# Mutations in a minibinder against Replication factor A protein 3

The target is Replication factor A protein 3 from Jimgerdemannia flammicorona.

Target sequence: MIDLDAFSPTQIPMEATPRINSELRSQYCGQIVRIVSKVIRIDGKIATIEAPDSTQVQVTMADDSQWGTLYVELIARVESNLSLTELASTDFGDSFDMELANKVVLACQQYRDIF

Starting binder: QESLKKIAEFLLEVAKSAKSAPNSSSTIIELILDGIPPEKILKIIPFLKKFLRSSNKEDRESAQFIIREAYKRYEKSGDSELFSSYRFSFKPAQ

Structure prediction before any mutation:
Amino acid sequence: MIDLDAFSPTQIPMEATPRINSELRSQYCGQIVRIVSKVIRIDGKIATIEAPDSTQVQVTMADDSQWGTLYVELIARVESNLSLTELASTDFGDSFDMELANKVVLACQQYRDIF
Amino acid sequence: QESLKKIAEFLLEVAKSAKSAPNSSSTIIELILDGIPPEKILKIIPFLKKFLRSSNKEDRESAQFIIREAYKRYEKSGDSELFSSYRFSFKPAQ
Repeated sequence: MIDLDAFSPTQIPMEATPRINSELRSQYCGQIVRIVSKVIRIDGKIATIEAPDSTQVQVTMADDSQWGTLYVELIARVESNLSLTELASTDFGDSFDMELANKVVLACQQYRDIF
Repeated sequence: QESLKKIAEFLLEVAKSAKSAPNSSSTIIELILDGIPPEKILKIIPFLKKFLRSSNKEDRESAQFIIREAYKRYEKSGDSELFSSYRFSFKPAQ
């Protein structure tokens, strides 16, 4: 009898990059996270975004980055000063329900065995 | 298994609560599904199938939508660009 599940010692499981809000940043310093963001302003390479829990956050944009819509999801590293450094972005359009986005953050934190 | 059931129920709640903002609700469902690793995404479907025969029309429509979106993401799960976007990574050793 061959048990395909017994292949586990060489298998490397995968996990999703965590989705966070502003309050969670301190728990993720040095890590790569996902954060849904409303763009407030951009000044050179520094952007100010509003996180799903309504707090503004500073983001260092990637050199070749262009955010095409008011709402974006950022993949970013959390810096020790709790600012973010962008690694990638996805445009989410000009209308988005940030309150529901925050509920998604809370669900992702509650169900870490899935997300 | 219990977590999968709770996530299926959350997805249904989001889909049904979106009457006032249906385009945002569709995007939120996609956001949730995009956070589920490819090997787990079809595992939510059994918990949704019972709602396909619900007497409640919104249950039926919401379950159909979520199941269709889950299959779409499963079919794309072999795309190597998933890893290049930092959306999934190998778990650290314990």

Every structure and every effect on binding described here comes from computation, not experiment.

1. Q: How is binding affected by S3H, in helix 1 of the binder? A: Hardly at all, by the prediction. Serine lies against the target's Y111 and I114 and hydrogen bonds to its D113. Histidine does the same and also rests against D113, so either polar side chain seems adequate here. The starting binder remains the reference, the best design so far, on which each mutant is built and against which it is judged.

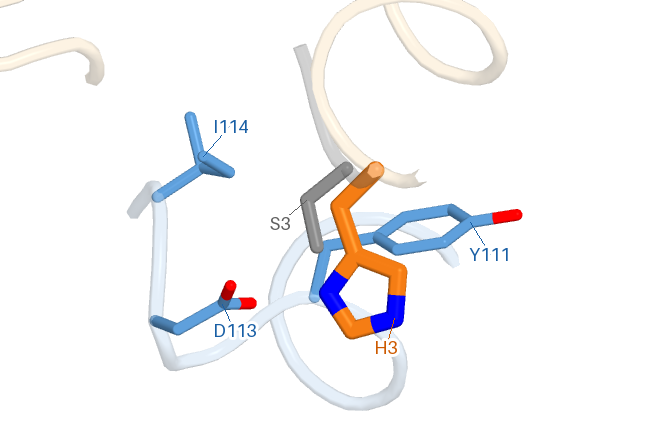
S3H, with the old side chain in gray, the new one in orange and target residues Y111, D113 and I114 in blue. Throughout, dashed lines are the polar contacts of just the one model drawn; the text goes by what most predictions agree on, which may be fewer bonds.

2. Q: Is D34R, in binder helix 2, worth making? A: Not for binding; no real change is expected. The aspartate only grazes the target's R34, and the arginine finds no lasting partner. The binder moves, separating its K40 from target I114 and its Y86 from target T17 and I32. The charge at this position seems to matter little, and the reference stands.

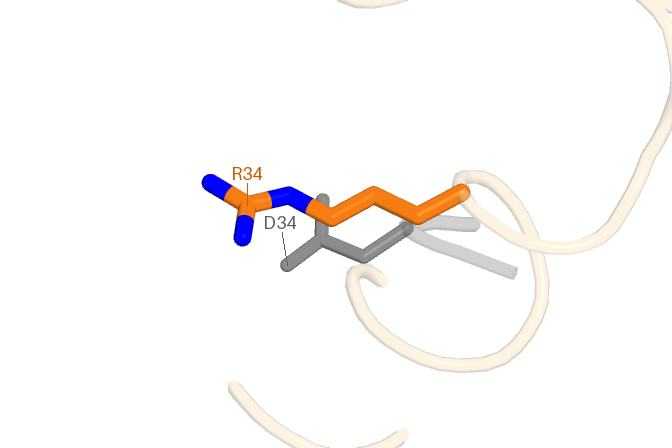
D34R, with no target residue near enough to be drawn.

3. Q: If F10Q went into binder helix 1, would the complex be more or less stable? A: Less stable, according to the model. The phenylalanine ring covers K103, V104 and A107 on a target helix, whereas glutamine merely brushes target Y111. Binder R87 gains a backbone hydrogen bond to target T17, but binder I28 loses target A101. A polar amide is probably a poor substitute for a ring on this largely nonpolar patch, and F10 stays.

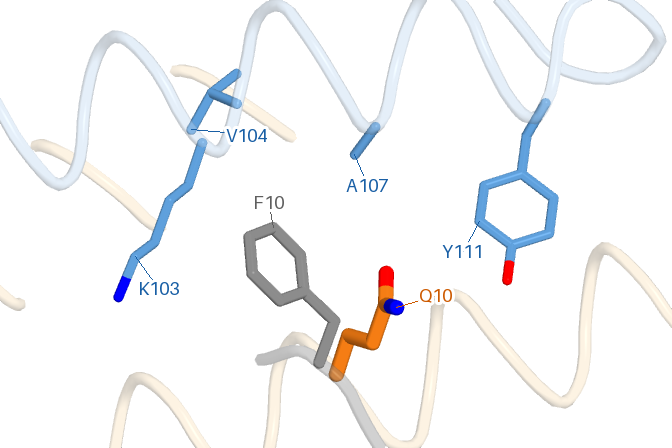
F10Q beside target residues K103, V104, A107 and Y111.

4. Q: What does I32M, in binder helix 2, do to binding? A: It is predicted to weaken it. Both side chains touch the target's V104 and F115, but with methionine the binder settles differently. It loses the contacts of its K40 with target I114 and its F83 with target M14, along with the backbone hydrogen bond from its Y86 to target T17. Compact, branched isoleucine may fit better than a long, flexible chain, and it is kept.

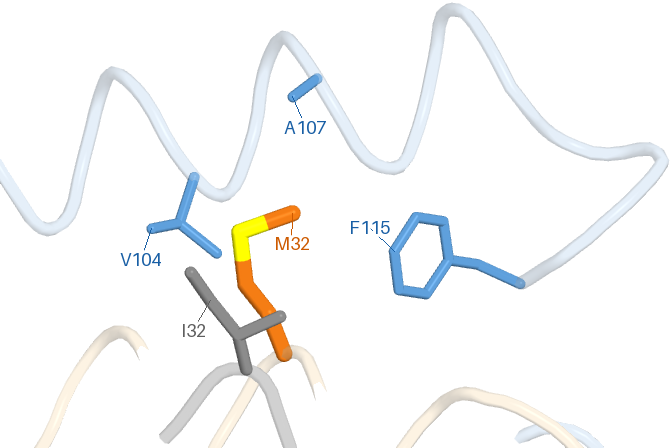
I32M with target residues V104, A107 and F115.

5. Q: Would L31E, in binder helix 2, be worthwhile? A: Probably not; binding is predicted to fall. Leucine nestles against the target's R19, F92 and V104, with a backbone hydrogen bond to R19. Glutamate keeps that bond and the F92 contact and forms salt bridges with target R19 and R34. However, it loses V104 and brings its negative charge close to target E73. The binder also moves, pulling its Y86 off target T17, I32 and L87. Repulsion and lost nonpolar contact may outweigh the salt bridges, so L31 stays.

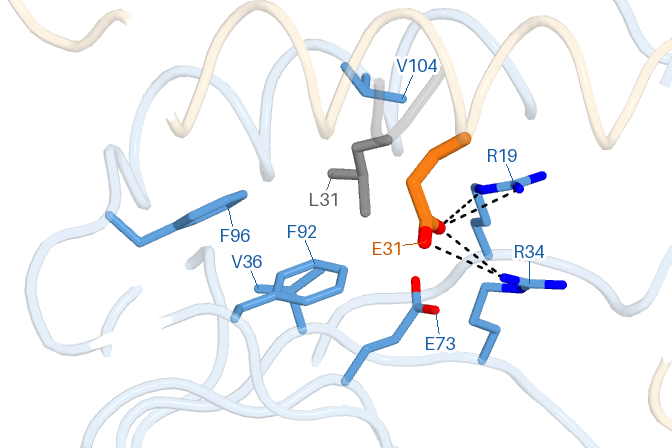
L31E among target residues R19, R34, V36, E73, F92, F96 and V104.

6. Q: With G35R at the end of binder helix 2, is the complex more or less stable? A: It is computed to be less stable. Glycine sits just within reach of the target's A16, R19, R34 and F115. Arginine hydrogen bonds to the backbone of target T17 and leans on F115 and R19, though R19 shares its positive charge. The binder is displaced: its P37 gains target I114, but its L31 loses the hydrogen bond to R19, and its K40 and F83 lose contacts too. Crowding, perhaps worsened by repulsion, is a plausible cause. Glycine is retained.

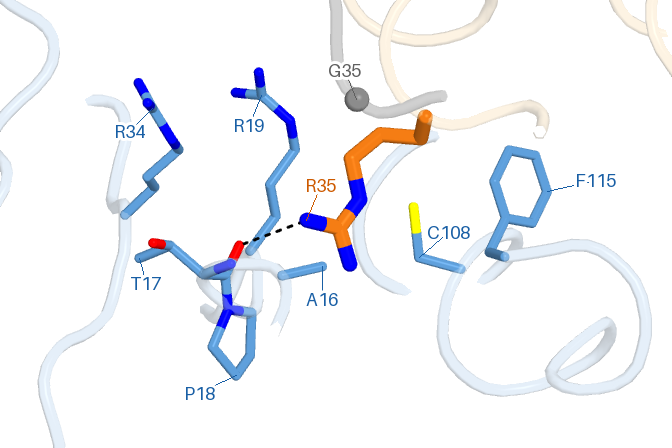
G35R with target residues A16, T17, P18, R19, R34, C108 and F115.

7. Q: How does binding respond to S89Y, in binder helix 5? A: Positively, the model predicts. Serine makes a backbone-to-backbone hydrogen bond with the target's E15, while tyrosine has no consistent contact with the target. The binder takes a new position in which its F83 leaves target M14 and its Y86 leaves target T17 and I32. These are all losses, so the contacts do not explain the gain. S89Y is carried forward, and this mutant becomes the reference.

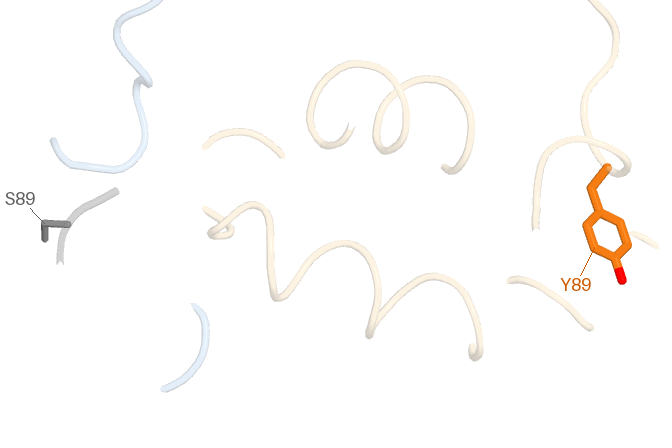
S89Y, with the old binder laid onto the new pose and no target residue close enough to be drawn.

8. Q: Is I32M worth making now that the binder carries Y89? A: Probably not; a large drop in binding is predicted. As before, methionine reaches the same target residues as isoleucine, V104 and F115, and the binder changes position. With a loss in both backgrounds, the likely lesson is that shape matters here as well as hydrophobicity. The reference keeps I32.

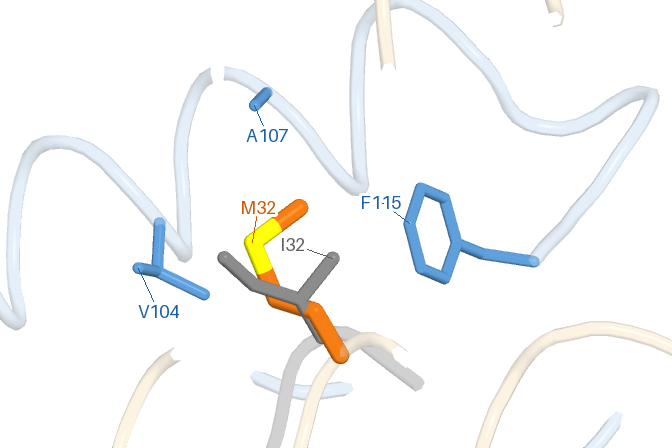
I32M in the Y89 binder, near target residues V104, A107 and F115.

9. Q: If I36M went into the loop after binder helix 2, would the complex be more or less stable? A: Less stable, by the prediction. Either side chain lies against I114 and F115 at the target's C-terminal end, but in the mutant, binder I7 loses touch with I114. The stiffer isoleucine may hold this hydrophobic cluster together better, and it stays.

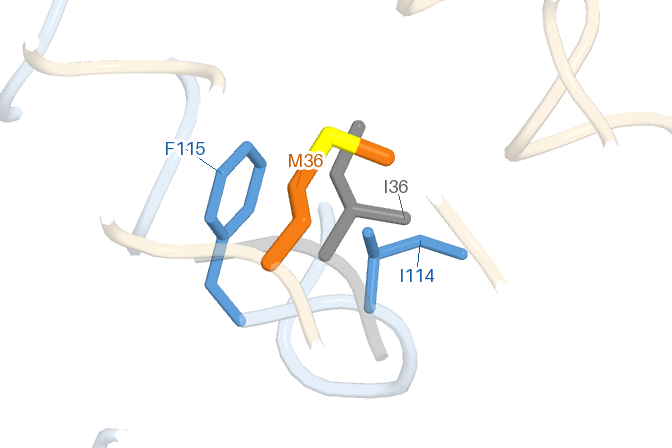
I36M beside target residues I114 and F115.

10. Q: How is binding affected by F10R, in binder helix 1? A: Very negatively, in the model. Phenylalanine rests on the target's K103, V104 and A107, but with arginine the binder cannot be placed reliably, so its new contacts are unknown. Like glutamine, arginine puts a polar group where a hydrophobic ring was, and its charge may also sit badly near K103. The reference is unchanged.

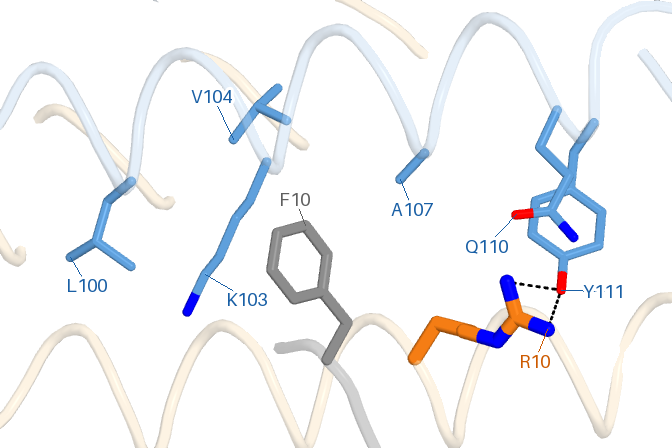
F10R with target residues L100, K103, V104, A107, Q110 and Y111.

11. Q: Is there anything to gain from V14A, in binder helix 1? A: Not for binding, which is expected to stay about the same. Valine touches the target's L100, and the smaller alanine still does. A small nonpolar side chain appears sufficient here. With no advantage to the mutant, the reference keeps V14.

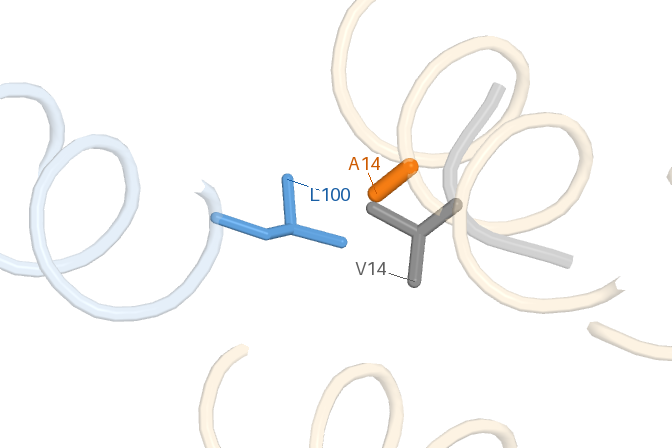
V14A next to target residue L100.

12. Q: Would F10A, in binder helix 1, leave the complex more or less stable? A: Far less stable, the computation suggests. Alanine removes the ring that covers the target's K103, V104 and A107, and no dependable arrangement of the complex emerges. Since alanine is itself nonpolar, this result, taken with F10Q and F10R, suggests that the patch needs a large hydrophobic surface. F10 remains.

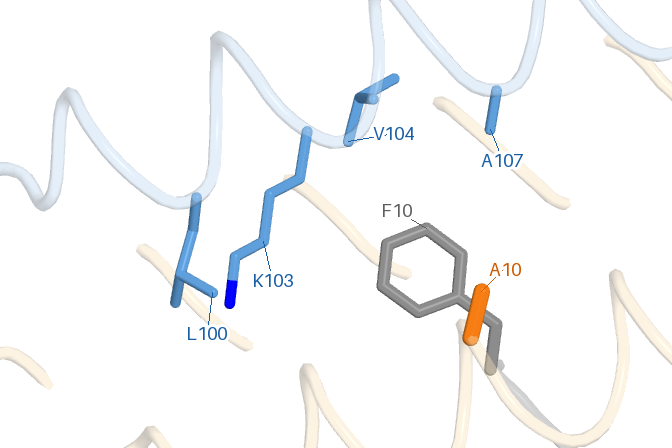
F10A with target residues L100, K103, V104 and A107.

13. Q: What effect does L4M, near the start of binder helix 1, have on binding? A: Essentially none is predicted. Leucine and methionine both lie against the target's I114. This spot seems less particular about shape than binder positions 32 and 36, where methionine is unfavorable. The reference keeps L4.

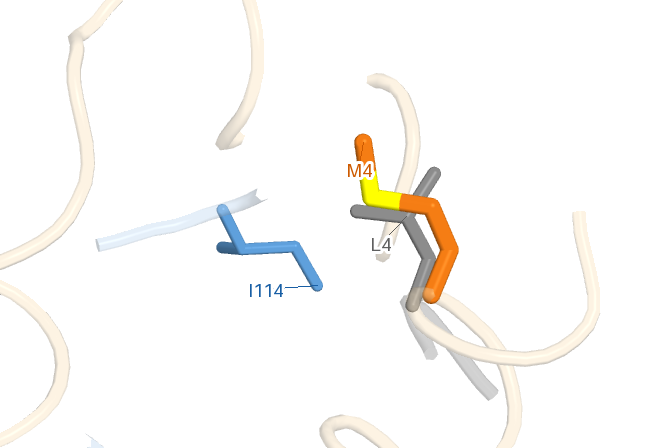
L4M beside target residue I114.

14. Q: Is G35P, at the end of binder helix 2, worth it? A: Probably not; weaker binding is expected. In the current reference, glycine only skims the target's I114 and F115. Proline makes fuller contact with F115, but binder I28 comes away from target A101. Arginine and proline both add bulk and restrict the backbone more than glycine, so the position may need glycine's small size or its flexibility. G35 stays.

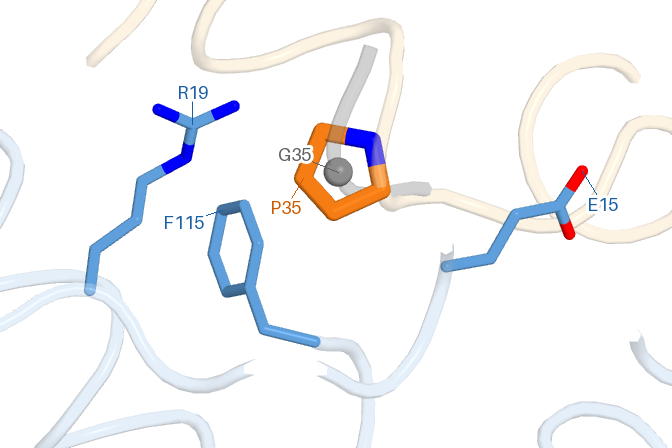
G35P, with the old binder laid onto the new pose, near target residues E15, R19 and F115.

15. Q: If L31V went into binder helix 2, would the complex be more or less stable? A: The model makes it less stable. Valine keeps leucine's contacts with the target's R19 and F92, while binder I7 loses target I114. Being shorter, valine may fill the space less well, and its branching next to the backbone is generally less suited to a helix. The mutation is dropped.

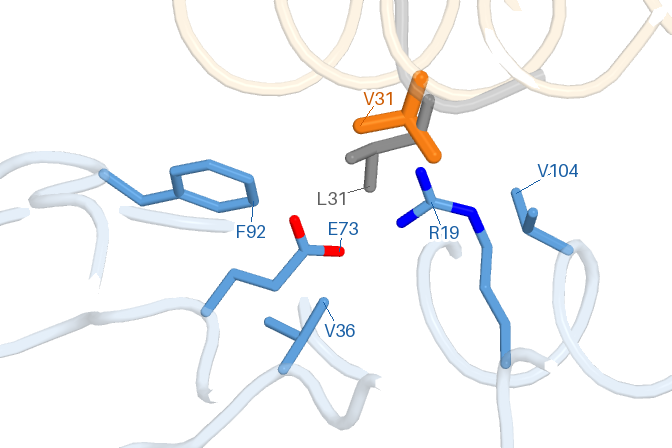
L31V among target residues R19, V36, E73, F92 and V104.

16. Q: How does L31N, at the same binder position, affect binding? A: Negatively, and the predicted loss is large. Asparagine trades leucine's close fit against the target's R19 and F92 for hydrogen bonds to R19 and target E73. Elsewhere, binder S3 loses target D113 and I114, and binder I28 loses target A101. As with glutamate, new polar interactions apparently cannot replace a well-fitted nonpolar side chain. The reference keeps L31.

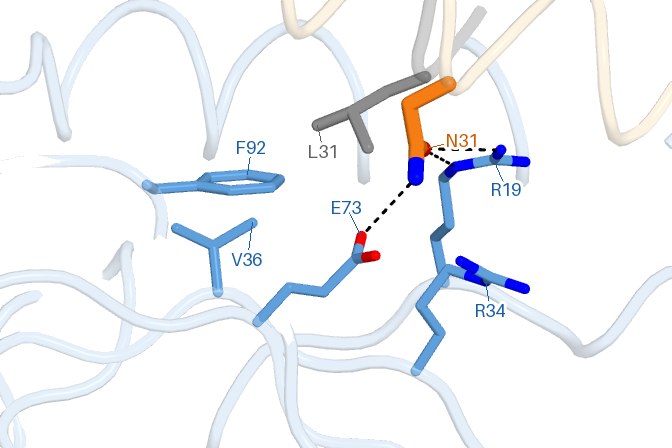
L31N with target residues R19, R34, V36, E73 and F92.

17. Q: Would S24Y, in binder helix 2, pay off? A: Probably not; binding is predicted to fall sharply. Serine sits against F96 and D97 in a target loop and hydrogen bonds to the backbone of D97. Tyrosine touches both and adds target S95, but the hydrogen bond disappears, as does the contact of binder I7 with target I114. A short side chain likely lets the helix approach the loop and bond to it, so S24 is retained.

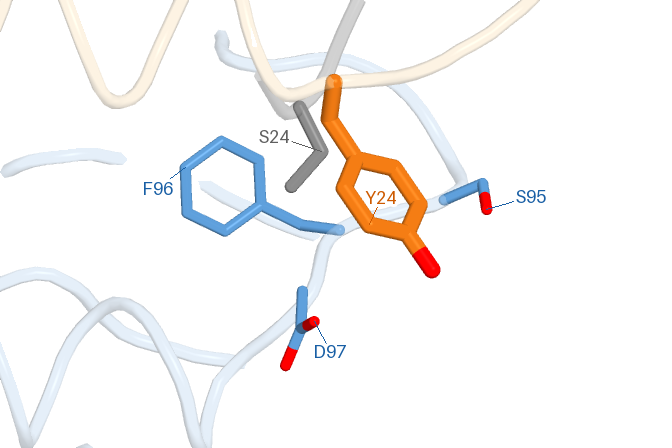
S24Y beside target residues S95, F96 and D97.

18. Q: With L31F in binder helix 2, is the complex more or less stable? A: Much less stable, as modelled. Leucine contacts the target's R19 and F92. Phenylalanine stays against R19 and gains a backbone hydrogen bond to it, but meets the acidic target E73 instead of F92. Binder I28 also loses target A101. Smaller, larger, polar and charged replacements have all fared worse, which suggests a space matched to leucine's size and shape. The reference stands.

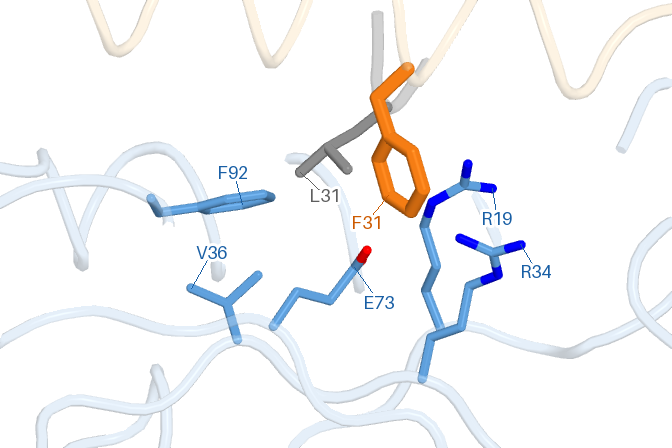
L31F among target residues R19, R34, V36, E73 and F92.

19. Q: How is binding affected by I28L, in binder helix 2? A: Positively; a gain is predicted. Leucine touches the same hydrophobic target residues as isoleucine: F96, L100, A101 and V104. In addition, binder S17 now reaches L100. Moving the branch one carbon farther from the backbone may let helices 1 and 2 settle more snugly on this surface. I28L is carried forward into a new reference.

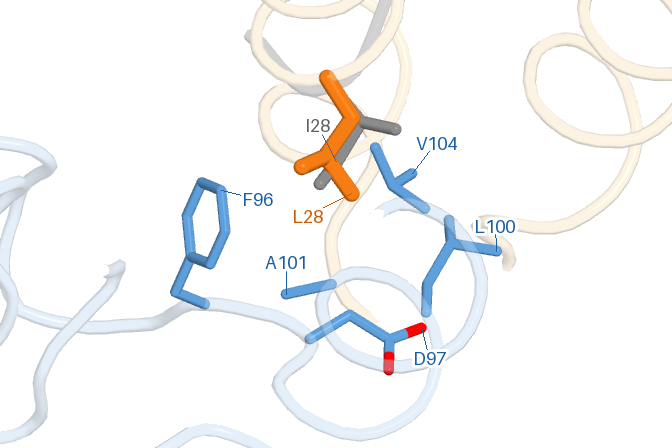
I28L with target residues F96, D97, L100, A101 and V104.

The best design overall carries I28L and S89Y. It is predicted to bind far better than the starting binder, and its interface is modelled with confidence.

Final binder: QESLKKIAEFLLEVAKSAKSAPNSSSTLIELILDGIPPEKILKIIPFLKKFLRSSNKEDRESAQFIIREAYKRYEKSGDSELFSSYRFYFKPAQ

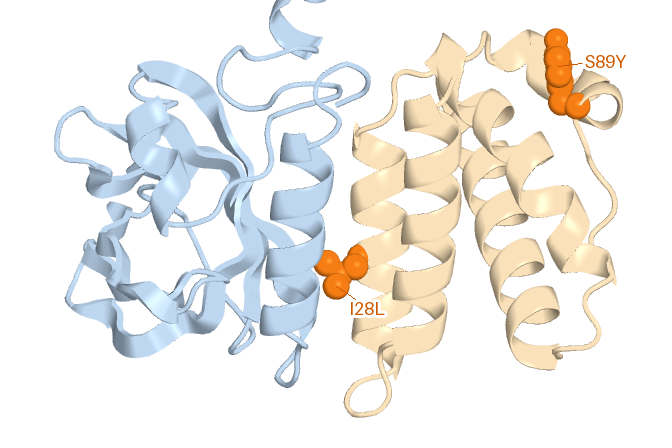
The whole final complex, with the target in pale blue, the binder in pale orange and the side chains that differ from the start as orange spheres.

For this target, the predictions favor a closely fitted hydrophobic face built from binder helices 1 and 2 and the following loop. Binder position 10 needs a large nonpolar side chain, here phenylalanine, over target K103, V104 and A107. Leucine is preferred at binder position 28, against target F96, L100, A101 and V104, and at 31, against target R19 and F92. Isoleucine does better than methionine at binder positions 32 and 36, which join binder I7 around the target's F115.

Around that core, the predictions favor a small hydrogen-bonding serine at binder position 24, facing the backbone of target D97, and glycine at 35. Binder S3 and K40 hydrogen bond to target D113, and histidine serves about as well at position 3. Binder positions 4, 14 and 34 tolerate the substitutions tried. Tyrosine is favored at 89, for no evident reason, since helix 5 is not part of the final interface.

The changes to avoid, on these predictions, are shrinking F10 or making it polar, adding bulk at positions 24 or 35, and trading the fit of L31 for salt bridges, hydrogen bonds or a nonpolar side chain of another size.